# Antibody side chains at the surface of a HEPN domain-containing protein

The target was a HEPN domain-containing protein from Desulfovibrionaceae: MNTVPALLVKAADSLRAARLLASEGHFDFAMSRAYFIMHYVAEAFLLTQKLDVHDPEGVVDAFGQRFAYTSVLPPVFHRWLVEAEGLRNKADFETDTGLTPEIVAEQIDRARAFMHLAREELSEATK

The starting antibody Fv, numbered sequentially along each chain, was: VH: QVQLVQSGAEVKKPGASVKVSCKAFGYTFTSGFIHWVRQAPGQGLEWVGWIFPFVGETNYAQKFQGRVTMTRDTSISTAYMELSRLRSDDTAVYYCARMIGLRRNFDIWGQGTMVTVSS VL: DIQMTQSPSSVSASVGDRVTIACRASESISNKLNWYQQRPGKAPQLLIYAASSLQSGVPSRFSGSGSGTDFTLTINSLQPEDFATYYCQQTQGLPLTFGGGTKLEIK

The predicted pose of the binder on its target:
Amino acid sequence: MNTVPALLVKAADSLRAARLLASEGHFDFAMSRAYFIMHYVAEAFLLTQKLDVHDPEGVVDAFGQRFAYTSVLPPVFHRWLVEAEGLRNKADFETDTGLTPEIVAEQIDRARAFMHLAREELSEATK
Amino acid sequence: QVQLVQSGAEVKKPGASVKVSCKAFGYTFTSGFIHWVRQAPGQGLEWVGWIFPFVGETNYAQKFQGRVTMTRDTSISTAYMELSRLRSDDTAVYYCARMIGLRRNFDIWGQGTMVTVSS
Amino acid sequence: DIQMTQSPSSVSASVGDRVTIACRASESISNKLNWYQQRPGKAPQLLIYAASSLQSGVPSRFSGSGSGTDFTLTINSLQPEDFATYYCQQTQGLPLTFGGGTKLEIK
Repeated sequence: MNTVPALLVKAADSLRAARLLASEGHFDFAMSRAYFIMHYVAEAFLLTQKLDVHDPEGVVDAFGQRFAYTSVLPPVFHRWLVEAEGLRNKADFETDTGLTPEIVAEQIDRARAFMHLAREELSEATK
Repeated sequence: QVQLVQSGAEVKKPGASVKVSCKAFGYTFTSGFIHWVRQAPGQGLEWVGWIFPFVGETNYAQKFQGRVTMTRDTSISTAYMELSRLRSDDTAVYYCARMIGLRRNFDIWGQGTMVTVSS
Repeated sequence: DIQMTQSPSSVSASVGDRVTIACRASESISNKLNWYQQRPGKAPQLLIYAASSLQSGVPSRFSGSGSGTDFTLTINSLQPEDFATYYCQQTQGLPLTFGGGTKLEIK
């Protein structure tokens, strides 16, 4: 059973993994982990709405509808989630991705910012 | 204690600009939205817009689009609202207020800044 | 934009009275309705959020009810400090909008 605290722990573990992979030059793998940081954060928000969604397309769409369109959360986080999901698809399924260290570092920074948002907004749900 | 402290009253001529500051104390400035709400003398409350200090994203009411700019300086935990091309019906008390996104309420308000636009 | 209509615009009452203030939204806002109290010369203060949830530190004589389009703030057994202006506010959509206010005066 996924819970908000467990999803945020998994996001934190994924951040550590992404940083390690990037430091070793594995930018495609780091990009995949950077997306999943954001994915787990988005799932955590969706659980507060009693939505139990797990697939990338479903999570991205539901997060947009419930939080971004309404500006409950800053809409930029949905735009970042959408972009990261697209980059994750390239990273996972293409052999010539064009992912640079700079692109991956930016995505990791965005994922960290999304985790920060979750820590602040979801502190009551983790009680 | 958690509070928002605003800059002092301003008197301006029509056509000028005003910049109001809102300094946060006692909580993590980047953890929530700062909204701006104004109240003309003897009138109700009118929403101007918001800024999310962590990333600097903004959203303005259509009425103010093109005349208002909201910024922040996270190093001093301060949000700003600048309103340009002032006219007499901009005379109001301008409040900043904190909103935690999921709670969707203004739990902390600044003391207000009177802006008077006189011809 | 979602229009919020408050009634009455003013009410005179005595200490100890029960007062009811109404707020109507121009479209359904579910339970996304807040109530604020504003004393003369002061900033508004949150009383009720999510239509019926009492903000921490607010006396239990305040209560909120309603959902959809029709909402009510009730003050049981008025106290001298309750004479102020009250505003409802919807959080369903942007722009955020407030009711026109209800001024509660001592009789």

All structures here were computed rather than measured, so every effect on binding is a prediction.

## CDR-H3 and its neighboring loops

Trial 1, VH F33Y+L102Q+R103H, was about level by the score with the starting design, which remained the template (the best design so far). In CDR-H3, VH Leu102 had packed against target Phe45, Phe67 and Glu121, whereas glutamine hydrogen-bonded to the backbone of target Glu124. VH His103 lost arginine's salt bridge to that glutamate. In CDR-H1, VH Tyr33 left target Val72 and Leu73 but hydrogen-bonded to Glu121. New polar contacts may have offset those lost.

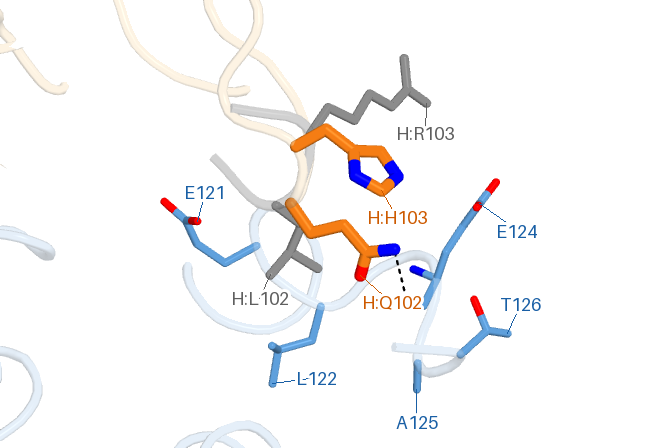
VH L102Q+R103H near target Glu121 and Glu124, with the old binder laid onto the new pose, old side chains in gray, new ones in orange and target residues in blue. These views use one predicted model apiece and draw its polar contacts as dashes; the text counts only contacts that most of the models share.

Trial 2 combined VH E57D+L102D+R104N and gave a large predicted loss. The variant could not be placed reliably on the target. In the template, VH Glu57 of CDR-H2 formed a salt bridge with target Arg79, and VH Arg104 hydrogen-bonded to the backbone of target Ser71. Shorter side chains might have missed both partners, while VH Asp102 would have brought negative charge near the target's phenylalanines and Glu121.

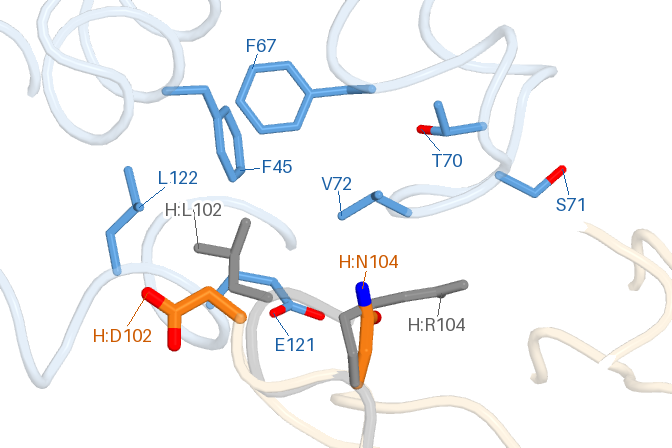
VH L102D+R104N near target Phe45, Phe67, Ser71 and Glu121, with the variant laid onto the template's pose.

In trial 3, VH T30Y+F52L+R104F was far inferior by the score, and no dependable complex emerged. VH Thr30 in CDR-H1 had only grazed target His116, but VH Phe52 in CDR-H2 had rested against target Pro74, Phe77 and Leu117. A phenylalanine side chain at VH 104 also could not hydrogen-bond to target Ser71. Any of these changes could have contributed.

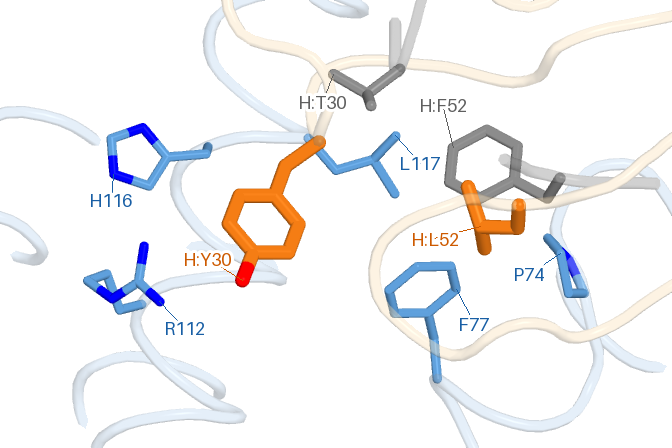
VH T30Y+F52L beside target Pro74, Phe77, His116 and Leu117.

## CDR-H2 and the target helices

Trial 4 made the single substitution VH F54D, at a large predicted loss. VH Phe54 had lain against Ala113 and His116 on a target helix. The variant's position was uncertain, but aspartate probably offered too little nonpolar surface, and its charge would have been costly to remove from water.

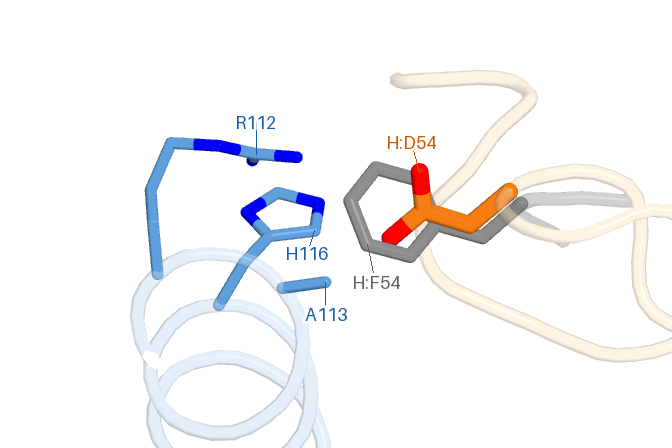
VH F54D beside target Arg112, Ala113 and His116.

Trial 5 tested VH F52L alone, which was far inferior by the score and yielded no trustworthy binding geometry. Leucine is hydrophobic too, so shape may have mattered: its branched side chain might not have fitted against target Pro74 as a flat ring did. This substitution could have been enough to explain trial 3, though that did not show its companions to be harmless.

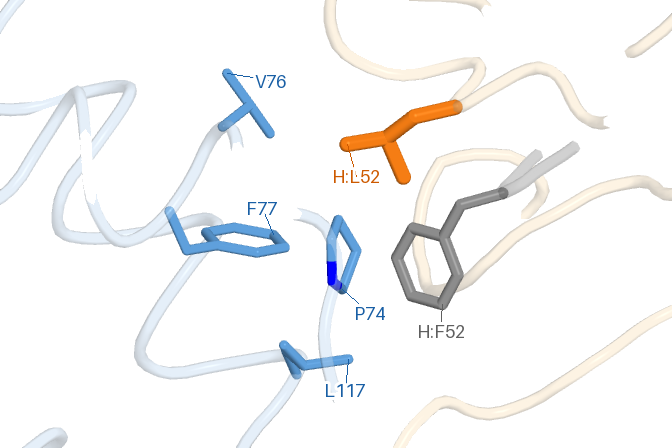
VH F52L near target Pro74, Val76, Phe77 and Leu117.

With VH F54L, trial 6 produced a large predicted gain and became the template. Leucine touched target Ala113 and His116, just as phenylalanine had, so the contacts alone did not explain the result. Together with trial 4, it suggested that this site preferred a nonpolar side chain and accommodated a smaller one more comfortably.

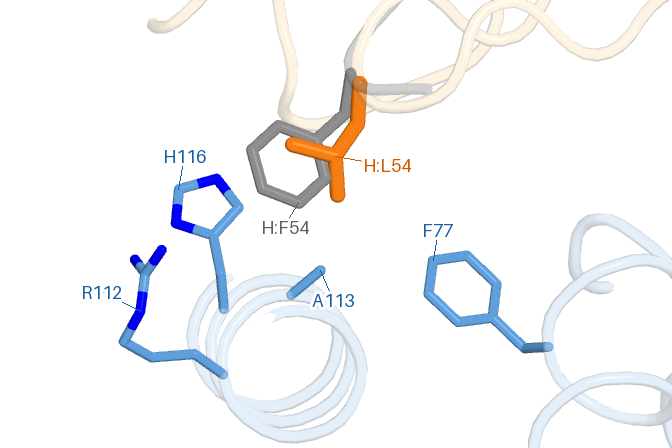
VH F54L next to target Phe77, Ala113 and His116.

## Around target Pro74

Trial 7 introduced VH F33Y+F52H+I100V, was superior by the score and became the template. VH Tyr33 kept the packing against target Val72, Leu73 and Pro74 and added hydrogen bonds to the backbone of Ser71 and Leu73. VH His52 retained target Pro74 but gave up Phe77 and Leu117, with VH Leu54 now reaching the latter. Unlike leucine, histidine preserved a flat aromatic ring at VH 52, which may explain why it was tolerated.

In CDR-H3, VH Ile100 had only brushed target Glu121, while valine packed against Glu124. Elsewhere, VH Thr28 gained contact with target Glu120, and VH Arg103 lost its salt bridge. No single substitution could be credited.

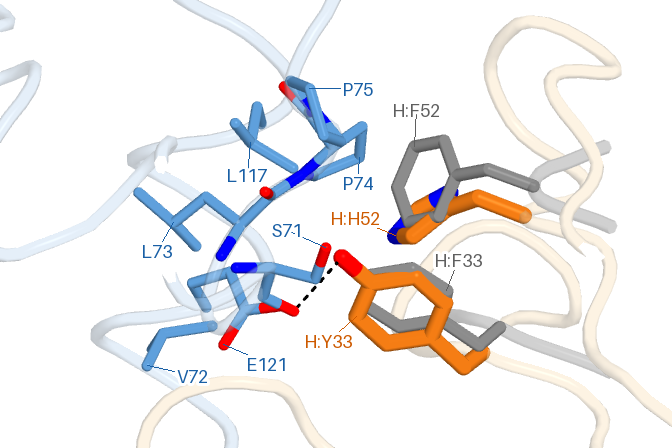
VH F33Y+F52H with target Ser71, Val72, Leu73, Pro74 and Leu117.

Trial 8, VH E57D+R104K, brought a large predicted loss and left the complex poorly defined. VH Glu57 had packed against target Pro74 and Val76 and hydrogen-bonded to the Val76 backbone. VH Arg104 had engaged target Ser71 and Val72. Both substitutions conserved charge, so reach or hydrogen-bond geometry probably mattered at one or both positions.

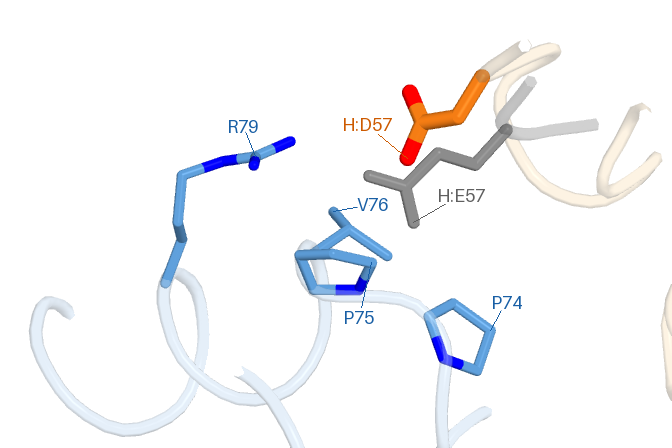
VH E57D beside target Pro74, Pro75, Val76 and Arg79.

In trial 9, VH E57W was also far inferior by the score, with no reliable placement on the target. Tryptophan's side chain cannot accept a hydrogen bond from a backbone NH as a carboxylate can. It probably forfeited the bond to target Val76, and its bulk may have crowded the site.

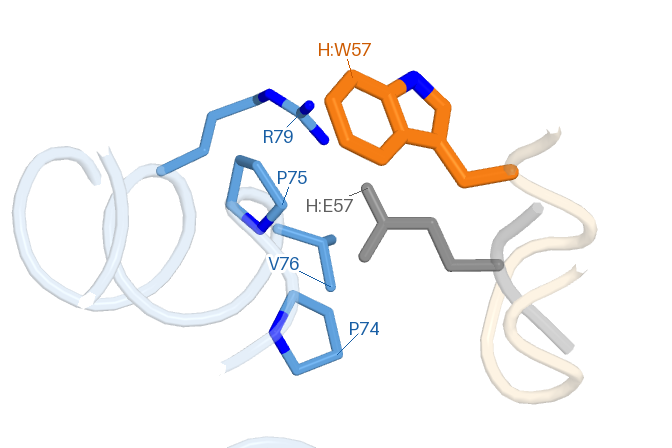
VH E57W near target Pro74, Pro75, Val76 and Arg79.

Trial 10 paired VH Y33F+N105R for a predicted gain, and both substitutions entered the template. VH Phe33 gave up tyrosine's hydrogen bonds but still covered target Val72, Leu73 and Pro74. Neither asparagine nor arginine at VH 105, in CDR-H3, touched the target consistently. VH Arg103 regained its salt bridge with target Glu124, while VH Ser31 and Val100 lost their packing there. VH Arg105 might have adjusted the loop or complemented the acidic target helix from a distance, but its effect was not isolated.

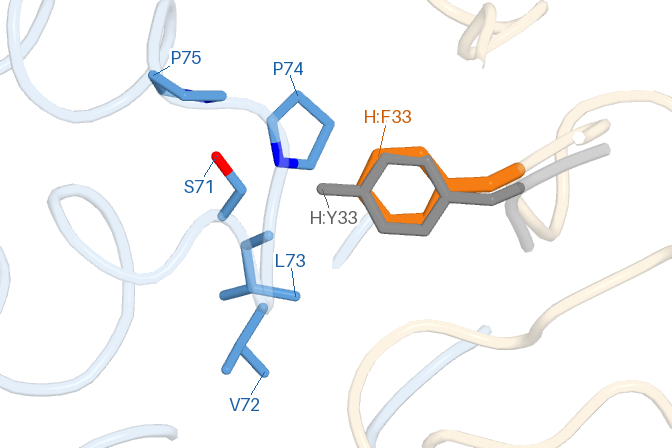
VH Y33F alongside target Ser71, Val72, Leu73 and Pro74.

## The interface core and its supporting positions

For trial 11, VH V100G+R105G gave a large predicted loss. VH Val100 had only skimmed target Glu121, and neither VH Arg105 nor the glycines made lasting contact. Their neighbors changed, however: VH Gly101 lost its backbone hydrogen bond to target Glu121, VH Leu102 lost its packing there, and VH Arg103 left target Glu124 for Thr70 and Val72. Glycine allows more backbone conformations, so the substitutions may have loosened CDR-H3.

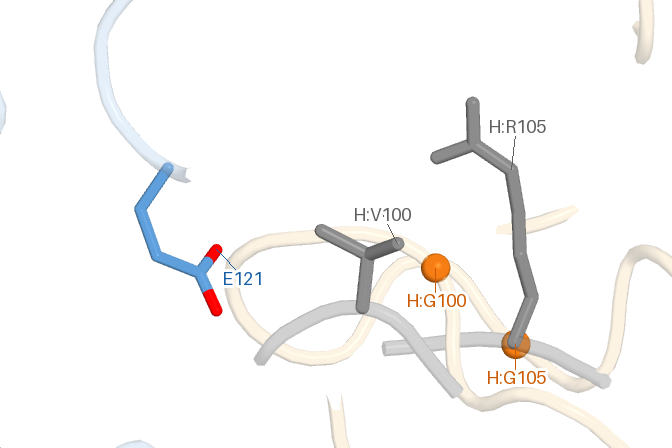
VH V100G+R105G with target Glu121.

Trial 12 joined VH F33N+L54F with VL Q92L and was far inferior by the score. No convincing arrangement of the complex was obtained. VH L54F reversed the favorable substitution of trial 6, removing a leucine that now contacted target Phe77, His116 and Leu117. VH Asn33 lacked the ring that had covered target Val72 to Pro74. Both were plausible causes, while VL Gln92 in CDR-L3 had no persistent contact to lose.

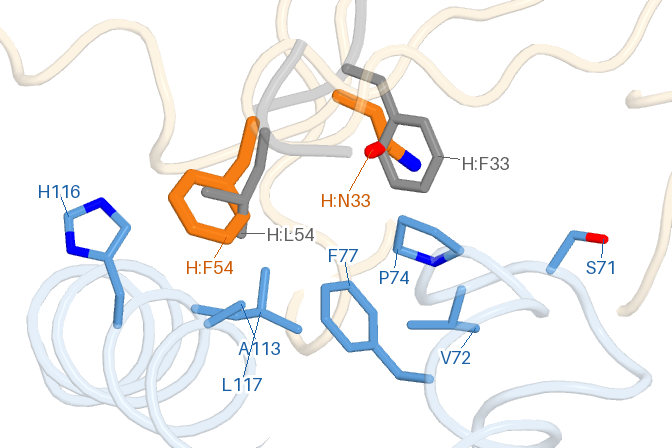
VH F33N+L54F near target Val72, Pro74, Phe77, His116 and Leu117.

Trial 13, VH T30H+F33Y+L102N, resulted in a large predicted loss. VH His30 lost threonine's hydrogen bond to target His116, while VH Tyr33 again bonded to the target backbone at Ser71 and Leu73. VH Asn102 kept the backbone hydrogen bond to target Glu121 but lost leucine's packing, including that against Phe45 and Phe67. Glutamine had also shed that aromatic contact in trial 1 without a net penalty, but it had found another partner. Uncompensated losses at VH 30, VH 102 or both were a plausible explanation here.

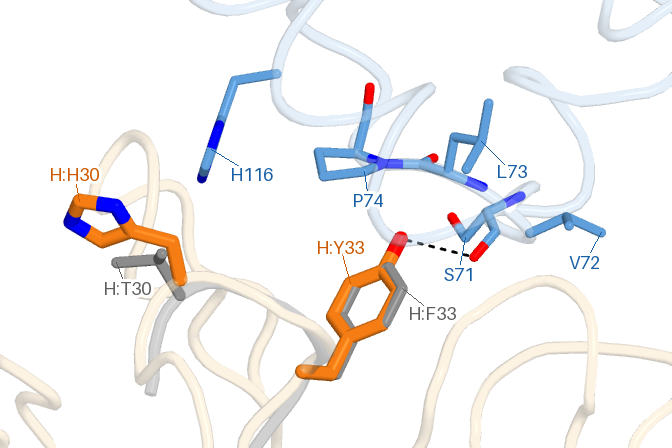
VH T30H+F33Y beside target Ser71, Leu73, Pro74 and His116.

In trial 14, VL T91V made essentially no predicted difference, and the template was retained. Threonine and valine are similar in size and branching, and neither maintained contact with the target from this CDR-L3 position.

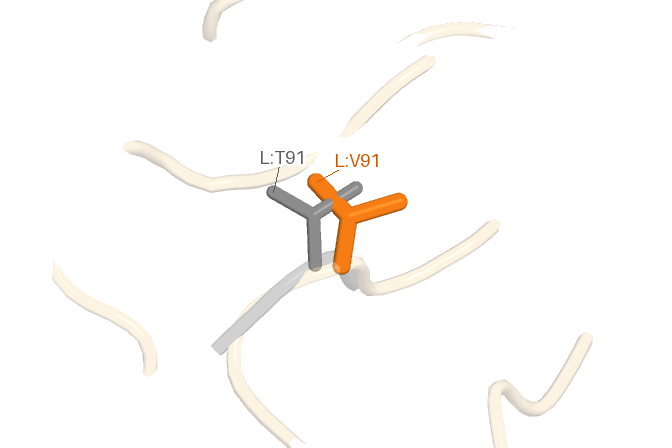
VL T91V, with no target residue close enough to be drawn.

Trial 15 made VH V55K+R104I, which was far inferior by the score and could not be positioned with confidence. VH Val55 in CDR-H2 had nestled against target Val76, Phe77 and Trp80, a nonpolar patch probably ill suited to a long, charged lysine. VH Arg104 had leaned on target Val72, and shortening it to isoleucine may also have contributed.

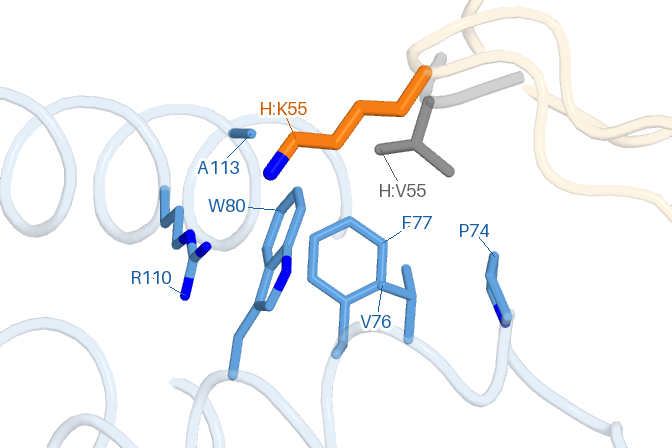
VH V55K near target Val76, Phe77 and Trp80, with the variant laid onto the template's pose.

## The whole interface

The best design overall was the template from trial 10: VH: QVQLVQSGAEVKKPGASVKVSCKAFGYTFTSGFIHWVRQAPGQGLEWVGWIHPLVGETNYAQKFQGRVTMTRDTSISTAYMELSRLRSDDTAVYYCARMVGLRRRFDIWGQGTMVTVSS VL: DIQMTQSPSSVSASVGDRVTIACRASESISNKLNWYQQRPGKAPQLLIYAASSLQSGVPSRFSGSGSGTDFTLTINSLQPEDFATYYCQQTQGLPLTFGGGTKLEIK

It differed from the starting design by VH F52H+F54L+I100V+N105R and was far superior by the score, with a confidently modeled interface.

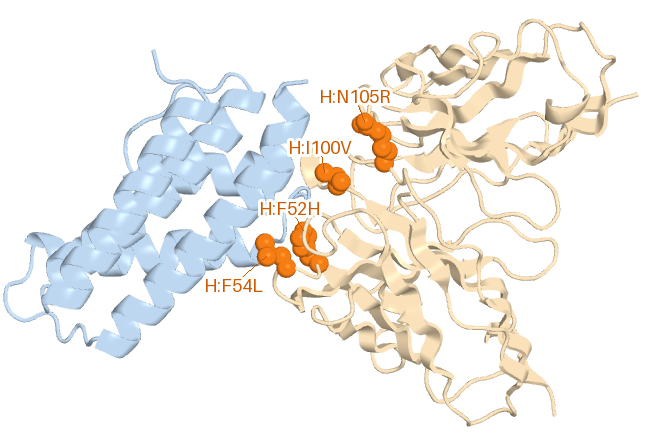
The final complex, with the target in pale blue, the binder in pale orange and side chains that differ from the start as orange spheres.

The predictions favored an interface carried almost entirely by VH, with VL Leu94 touching target Ser71. The clearest preference was at VH 54, where leucine, facing target Phe77, His116 and Leu117, outperformed phenylalanine, and aspartate fared poorly. Around target Pro74, the favored designs kept flat rings: histidine or phenylalanine at VH 52, and phenylalanine or tyrosine at VH 33. They also kept glutamate at VH 57, reaching the target's Val76 backbone and, in the best design, Arg79.

Evidence elsewhere came from combined substitutions and was less certain. It favored valine at VH 55 against the target's Trp80 patch, threonine at VH 30 beside target His116, and leucine at VH 102 against target Phe45 and Phe67. The best design also held target Glu121 through the CDR-H3 backbone and used arginines at VH 103 and 104 to meet target Glu124 and Val72, although VH Gln102 and His103 were tolerated in one combination.

The predictions argued directly against leucine at VH 52, aspartate at VH 54 and tryptophan at VH 57. They also disfavored combinations that shortened VH Glu57, put a charge at VH 55, placed aspartate or asparagine at VH 102, replaced VH Arg104, or introduced glycines at VH 100 and 105. Matching charge or hydrophobicity alone did not preserve predicted binding, which appeared to depend on side-chain shape, reach and loop support as well.